# A nanobody against a helical face of a Letm1 RBD protein

A leucine on one helix of the target lay at the centre of this site, with an aspartate one turn away and two glutamates at the rim. The target was a Letm1 RBD domain-containing protein from the Chaetomiaceae, possibly a single domain of it, and the binder was a nanobody (VHH). All complexes were modelled and all binding outcomes predicted from them; nothing was measured.

Target sequence: MAALLGLRVRSWTPGFMVRPRVRRRLEFLKVDDALLVAAGGASVLEEEELRLACTDRGVDVLGRGEGELRQVLERWLRLTDAQRLGEERREEAVRRLLLLKDTEWQG

Starting nanobody: QVQLVESGGGLVQAGGSLRLSCAASESLSSNTILGWFRQAPGPEREFVATIQWGVERSYYRNSVKGRFTISRDNAKNTVYLQMNNMKPEDTAVYYCAAYNVNGVLGLEQNQYWGQGTQVTVSS

Folding the sequences together gives this model.
Amino acid sequence: MAALLGLRVRSWTPGFMVRPRVRRRLEFLKVDDALLVAAGGASVLEEEELRLACTDRGVDVLGRGEGELRQVLERWLRLTDAQRLGEERREEAVRRLLLLKDTEWQG
Amino acid sequence: QVQLVESGGGLVQAGGSLRLSCAASESLSSNTILGWFRQAPGPEREFVATIQWGVERSYYRNSVKGRFTISRDNAKNTVYLQMNNMKPEDTAVYYCAAYNVNGVLGLEQNQYWGQGTQVTVSS
Repeated sequence: MAALLGLRVRSWTPGFMVRPRVRRRLEFLKVDDALLVAAGGASVLEEEELRLACTDRGVDVLGRGEGELRQVLERWLRLTDAQRLGEERREEAVRRLLLLKDTEWQG
Repeated sequence: QVQLVESGGGLVQAGGSLRLSCAASESLSSNTILGWFRQAPGPEREFVATIQWGVERSYYRNSVKGRFTISRDNAKNTVYLQMNNMKPEDTAVYYCAAYNVNGVLGLEQNQYWGQGTQVTVSS
């Protein structure tokens, strides 16, 4: 009976499910960054779009003004510039920025 | 490799409408980004609108929001710019551009531009 070990089946779920969500986020940001770059940067976003774009990139938007958030998004686009980095190094940069604290890259 | 051909330009009265088309010479991937840019007399092309080919994710220049709509027709490999309530300041040569995000070097090495189509808005 103990050999049926349904007890061990529970442990396979949490770590396995995290990777697909991270992959989807990375793919979304790859295309969204490219759209923003094609549009000329963060200047094309109105305030609600800007707050959403920052939130998508792990930025805490509460209590920050529009001008500050626009500069933060512009910094993100510079730090993840696919033209400068190439695709693989850009993906590594995005993963690093998503893990860092606000003050380490946001200014 | 990919060729883009713009059409639909011309003369229109202020307040009028035009639809521009940009036909691509081959099928585009879902991660291809297309955009419309315009150049009035001056040194730089000005962003107008952009769209992701695979989905309806788009951004617009603020001065055209609510007046212009970018869209695509997958079966025809064509992107459209519907321009409504046109103003004299919309007068420019309009260019279609495509950017492929699947390359190693990113957007710069995967850019393709059309030859442009003249749009003139008379007052």

Numbering runs sequentially along each chain and follows no antibody scheme. In the starting model, the binder's I33 in CDR1 and T50, Q52, R57 and Y59 in CDR2 surrounded target L35. R57 formed a salt bridge with target D32, and Y59 hydrogen-bonded to the same aspartate. From the binder's framework, F47 rested on target A39 and V44, while K65 paired with target E46 and E49 and hydrogen-bonded to the V44 backbone. Binder N31 and Q52 lay against target V31, and V101 in CDR3 met target K30.

A script chose the edits, all in the binder, and each variant was built from the running best.

## CDR2 at the central leucine, and the neighbouring CDR3

Relative to the running best, I to F at position 51 with E to G at position 108 weakened the predicted association with the target. In CDR2, the phenylalanine only grazed target L35, as the isoleucine had, and G108 in CDR3 gained a marginal contact with target Q83. Binder Y59 settled against target D32, but T50 left target L35 and K65 lost its salt bridge to target E46. The cost may therefore have been indirect, and either edit could have caused it.

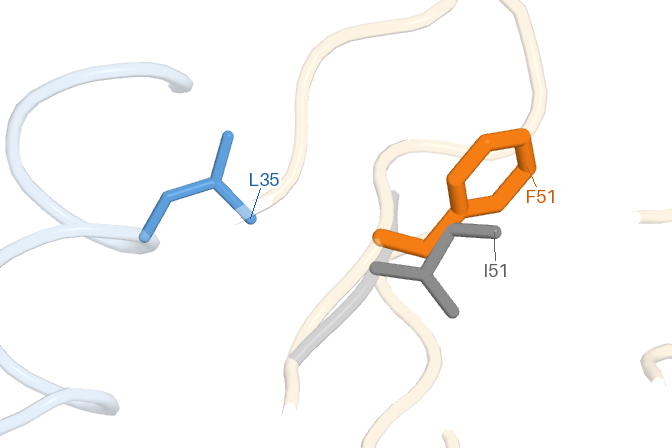
I to F at position 51 beside target L35, with the old side chain in gray, the new one in orange and target residues in blue. Only one of the repeated predictions is pictured each time, with dashes for its possible hydrogen bonds; the text goes by what most predictions agree on, which may be fewer bonds.

Once S to A at position 58 and N to F at position 102 were made, the modelled interaction was undermined. Position 58 in CDR2 had no stable contact in either form. In CDR3, N102 had brushed target K30 and E87, whereas the phenylalanine lay against both and against target A82. Again binder Y59 gained packing with target D32 while T50 lost target L35. An aromatic ring between charged side chains may have been poor compensation for that loss.

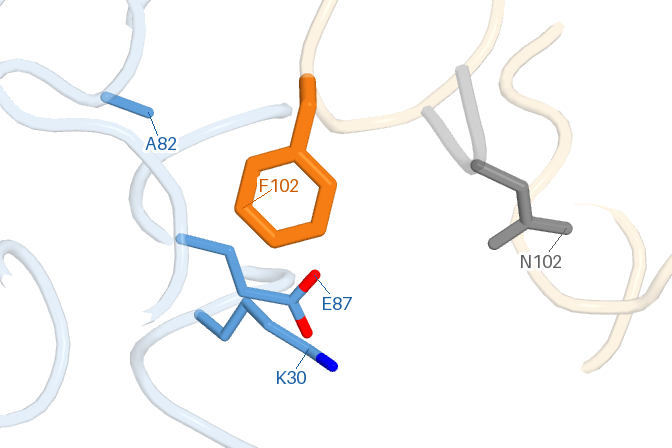
N to F at position 102 with target K30, A82 and E87, the old binder superposed on the new pose.

The pairing of T to Y at position 50 and I to R at position 51, compared with the running best, was predicted to reduce affinity sharply. T50 had sat against target L35, with I51 at the fringe of the same leucine. The variant could not be placed reliably, so its contacts were unknown. A tyrosine might crowd a space suited to threonine, and an arginine might disturb a position that usually faces the nanobody's core.

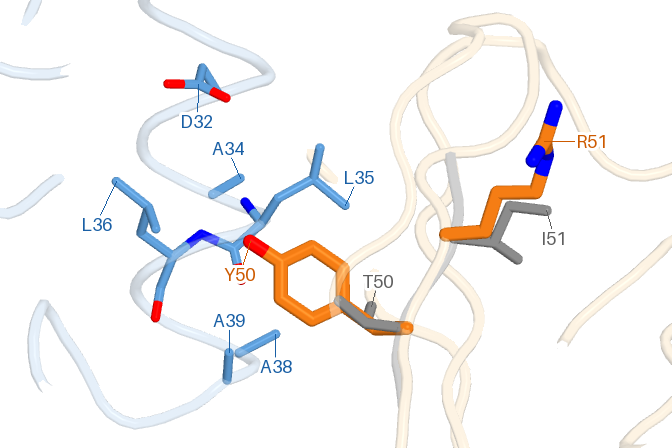
T to Y at position 50 and I to R at position 51, overlaid on the earlier pose near target D32, A34, L35, L36, A38 and A39.

For R to D at position 57 with Y to M at position 59, the predicted effect on binding was strongly unfavorable. Besides holding target D32, R57 had covered target F28 and L35, and Y59 had covered target L35, L36 and L45. No dependable pose emerged. In the old arrangement, the aspartate would have faced a like charge and the methionine would have lacked the hydrogen-bonding hydroxyl, plausibly leaving D32 without either partner.

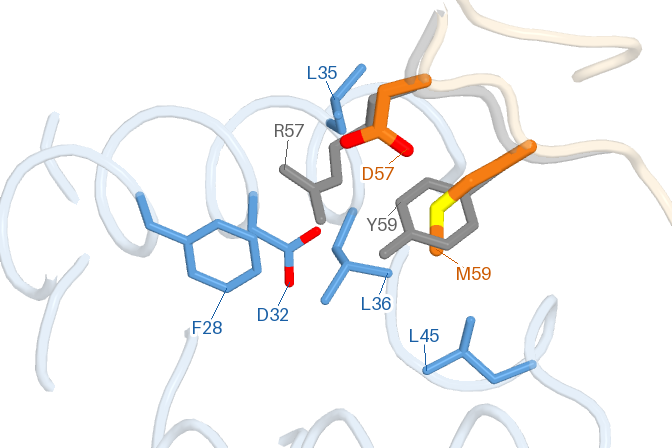
R to D at position 57 and Y to M at position 59, overlaid on the earlier pose with target F28, D32, L35, L36 and L45.

## The margins of CDR3 and CDR2

Relative to the running best, Y to F at position 99 with G to R at position 103 weakened the computed association. Neither new CDR3 side chain held a steady contact, and of the old pair only G103 had skimmed the target, at E87. Binder Y59 gained packing against target D32, while T50 lost target L35 and K65 lost target E46. A change in loop shape may have altered how the whole binder sat.

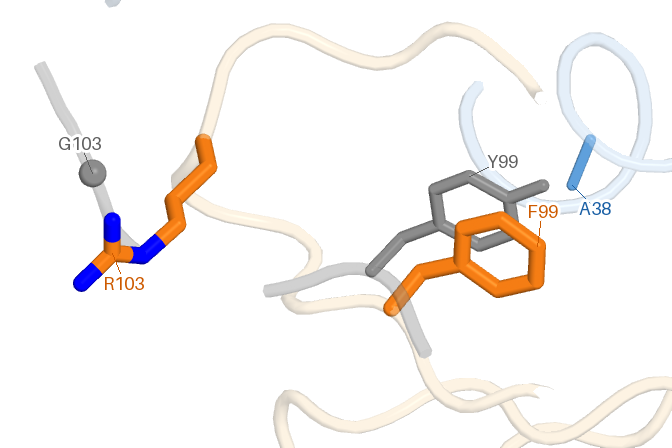
Y to F at position 99 and G to R at position 103, shown with target A38.

Once G to N at position 106 and L to G at position 107 were made, the predicted interaction was undermined. Neither CDR3 position engaged the target steadily before or after, so the contacts did not explain the result.

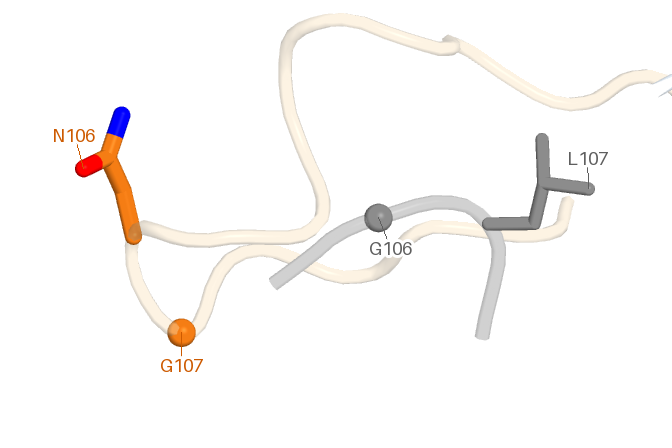
G to N at position 106 and L to G at position 107, the old binder superposed on the new pose, with no target residue near enough to draw.

Combining I to M at position 51 with L to G at position 107 was predicted to enhance affinity over the running best. M51 only grazed target L35, like the isoleucine, and position 107 still had no stable contact, so the interface offered no direct explanation. A flexible methionine might have eased packing beneath CDR2, or the glycine might have relaxed CDR3, but neither edit was tested alone. Both were carried forward in the new running best.

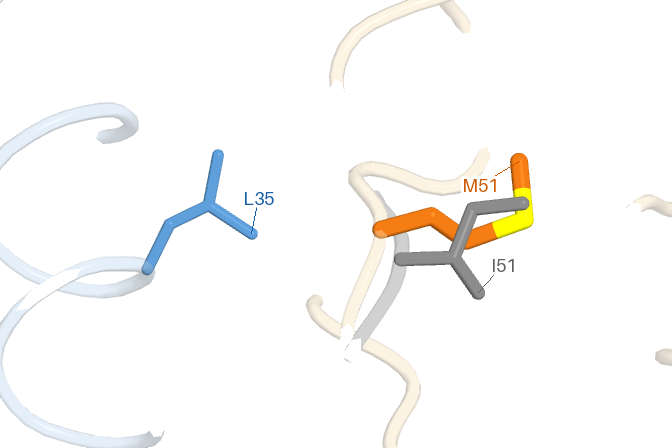
I to M at position 51 beside target L35.

## CDR2 at target D32 and CDR3 at target K30

For Y to K at position 59 with V to S at position 101, the computed effect on binding was strongly unfavorable. In the running best, Y59 hydrogen-bonded to target D32 and lay against it and target L35, L36 and L45, while V101 touched target K30 and V31. The variant had no trustworthy placement. Lysine could in principle pair with the aspartate, but would probably cover three leucines poorly, and serine offered less nonpolar surface than valine.

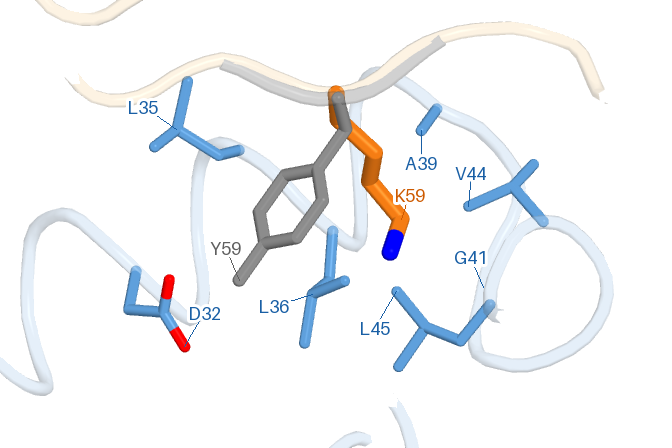
Y to K at position 59, overlaid on the earlier pose among target D32, L35, L36, A39, V44 and L45.

Relative to the running best, V to A at position 101 with N to R at position 102 greatly weakened the predicted association. The alanine gave up the valine's packing against target K30 and V31 and only brushed target A34. N102 had hydrogen-bonded to target K30 in the running best, whereas the arginine found no steady partner. Losing both holds on K30 probably loosened this end of the interface.

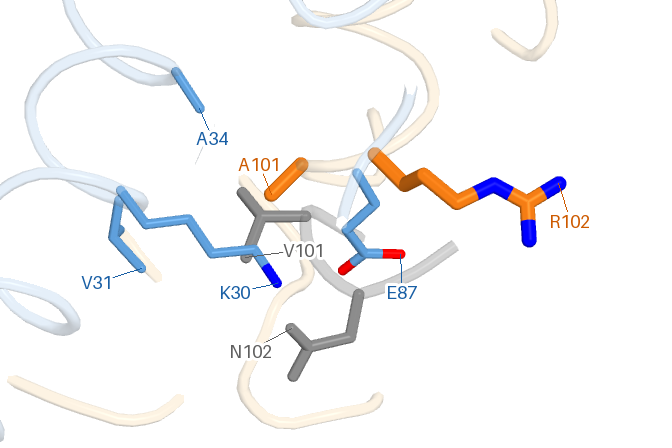
V to A at position 101 and N to R at position 102, with target K30, V31, A34 and E87.

Once Y to A at position 59 and Y to G at position 99 were made, the modelled interaction was severely undermined. Y99 had only skimmed target A34, while Y59 had spanned target D32 and the leucine patch, which an alanine could hardly do. The variant's pose was too uncertain to read, and a glycine at position 99 may also have unsettled CDR3.

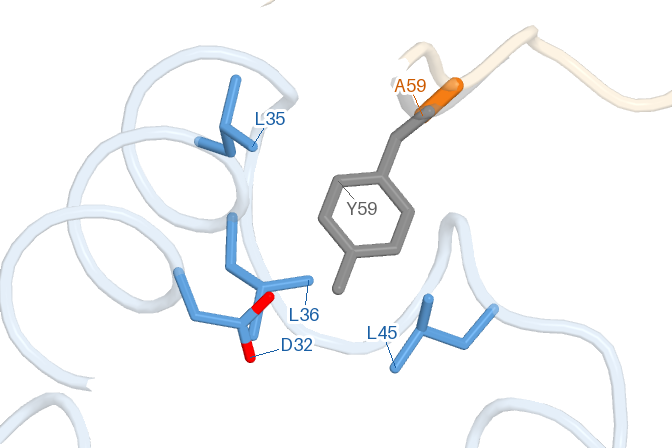
Y to A at position 59 with target D32, L35, L36 and L45.

The variant carrying R to Q at position 57 and Y to T at position 59 was predicted to have far lower affinity than the running best. It too lacked a reliable pose. Both replacements could form hydrogen bonds, but glutamine lacked the charge that had paired with target D32, and threonine lacked the reach and flat surface of tyrosine. Polarity alone appeared insufficient here.

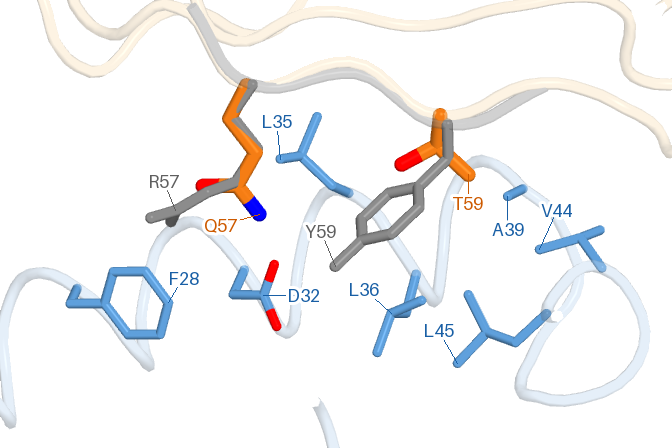
R to Q at position 57 and Y to T at position 59, overlaid on the earlier pose with target F28, D32, L35, L36 and L45.

For Y to F at position 59 with N to D at position 102, the predicted effect was strongly unfavorable for binding. The phenylalanine kept target L35, L36 and L45 and added V44, but lost D32. Binder D102 turned the hydrogen bond with target K30 into a salt bridge. Elsewhere, binder R57 lost target F28 and K65 lost its pairing with target E49. Because the ring's leucine contacts survived, the result suggested that the tyrosine hydroxyl mattered, although the second edit could have contributed.

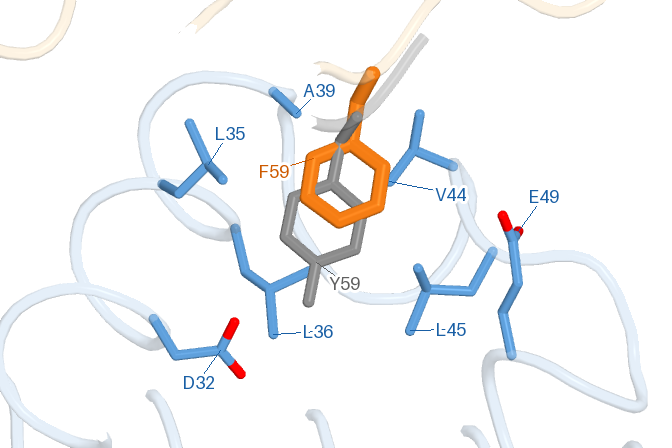
Y to F at position 59 with target D32, L35, L36, V44, L45 and E49.

Relative to the running best, V to E at position 101 with N to K at position 102 did not appreciably alter the predicted association. E101 still lay against target K30 but lost V31, and K102 exchanged the hydrogen bond to K30 for a salt bridge with target E87. Binder V104 also gained packing against target A34 and V37. Gains and losses apparently balanced, and the edits were not carried forward.

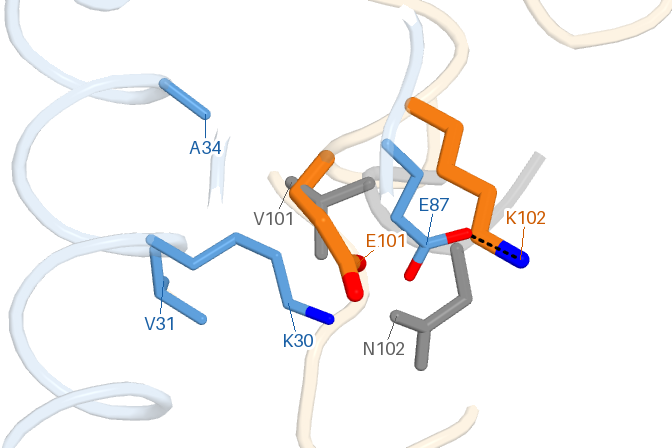
V to E at position 101 and N to K at position 102, with target K30, V31, A34 and E87.

## The target helix from F28 to L35

Once R to W at position 57 and V to I at position 101 were made, the computed interaction was severely undermined. The tryptophan covered target F28, V31, D32 and L35 but could not replace the salt bridge, and the isoleucine kept target K30 while trading V31 for A34. The pose shifted, with binder T50 leaving target L35 and K65 losing its hydrogen bond to the backbone of target V44. Broader packing seemingly did not repay the lost polar contacts.

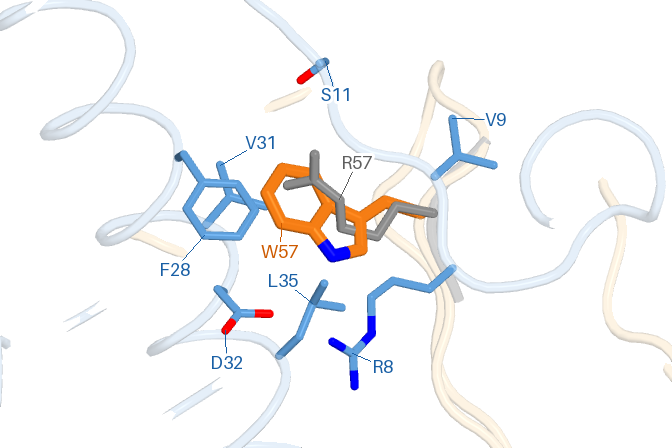
R to W at position 57 with target F28, V31, D32 and L35, the old binder superposed on the new pose.

The pairing of I to W at position 33 and T to F at position 50, compared with the running best, was predicted to reduce affinity. I33 had rested on target A34 and L35, whereas the tryptophan met target F28, V31 and L35. Position 50 still touched L35, but the binder adopted a different pose. Two large rings may not have fitted around the leucine in the original orientation.

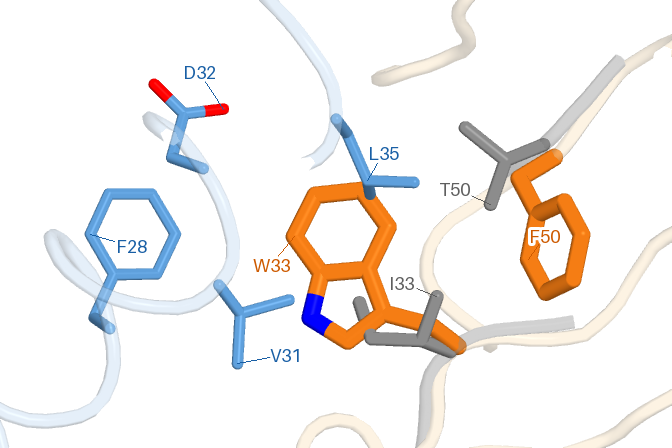
I to W at position 33 and T to F at position 50 with target F28, V31, D32 and L35, the old binder superposed on the new pose.

For R to K at position 57 with N to Y at position 102, the expected effect on binding was strongly unfavorable. The lysine kept the salt bridge to target D32 but lost the arginine's packing against target F28 and L35. The tyrosine lay against target E87 and gave up the hydrogen bond to K30. Positive charge may thus have been only part of the arginine's role, though the two edits could not be separated.

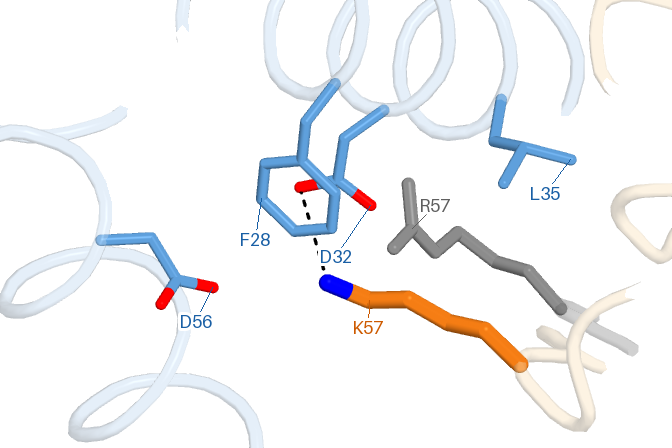
R to K at position 57 with target F28, D32, L35 and D56.

Relative to the running best, Y to K at position 99 with G to D at position 103 strengthened the predicted association. Y99 had grazed target A34, G103 had held no stable contact, and neither new residue engaged the target steadily. Between them in CDR3, however, V101 gained packing against target A34. The charged pair may have repositioned the loop, but the contacts gave little further explanation. Both edits were kept.

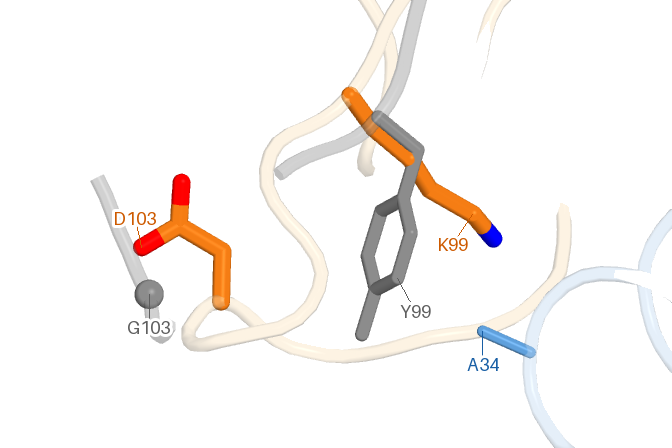
Y to K at position 99 and G to D at position 103, shown with target A34.

## The whole interface

The best design overall carried I to M at position 51, Y to K at position 99, G to D at position 103 and L to G at position 107. It was predicted to bind better than the starting nanobody, and its interface was modelled with moderate confidence.

Final nanobody: QVQLVESGGGLVQAGGSLRLSCAASESLSSNTILGWFRQAPGPEREFVATMQWGVERSYYRNSVKGRFTISRDNAKNTVYLQMNNMKPEDTAVYYCAAKNVNDVLGGEQNQYWGQGTQVTVSS

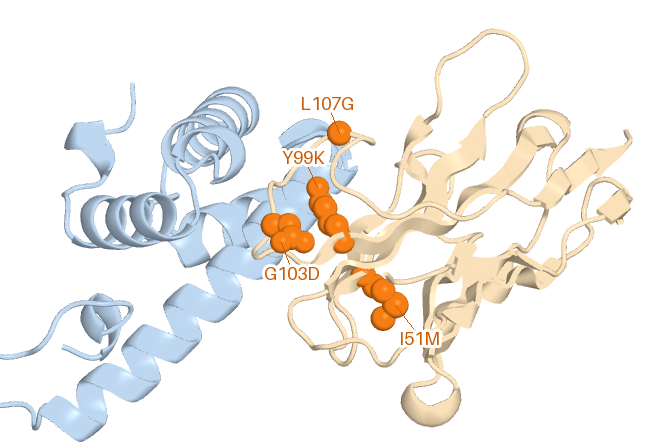
The final complex, with the target in pale blue, the binder in pale orange and the side chains that differ from the start as orange spheres.

The predictions favored side chains that combined a polar bond to target D32 with cover for the nonpolar surface beside it: arginine at binder position 57 and tyrosine at 59. Every variant that replaced either fared far worse, though always alongside a second edit. Around target L35, the models favored the modest bulk of binder I33 and T50 over aromatic rings. Binder Q52 covered target V31, F47 supplied a ring against target A39 and V44, and K65 supplied a positive charge for target E46 and E49.

In CDR3, the favored arrangement had V101 against target K30 and A34, with N102 hydrogen-bonded to K30, although a glutamate and lysine pair was tolerated at these positions. The predicted gains came from pairs of edits with little direct target contact, but other peripheral edits did harm, so location alone was no guide. Overall, the predictions favored keeping the contacts around target D32 and L35 intact, and avoiding added bulk at the centre or changes that drew binder T50 and K65 away from their partners.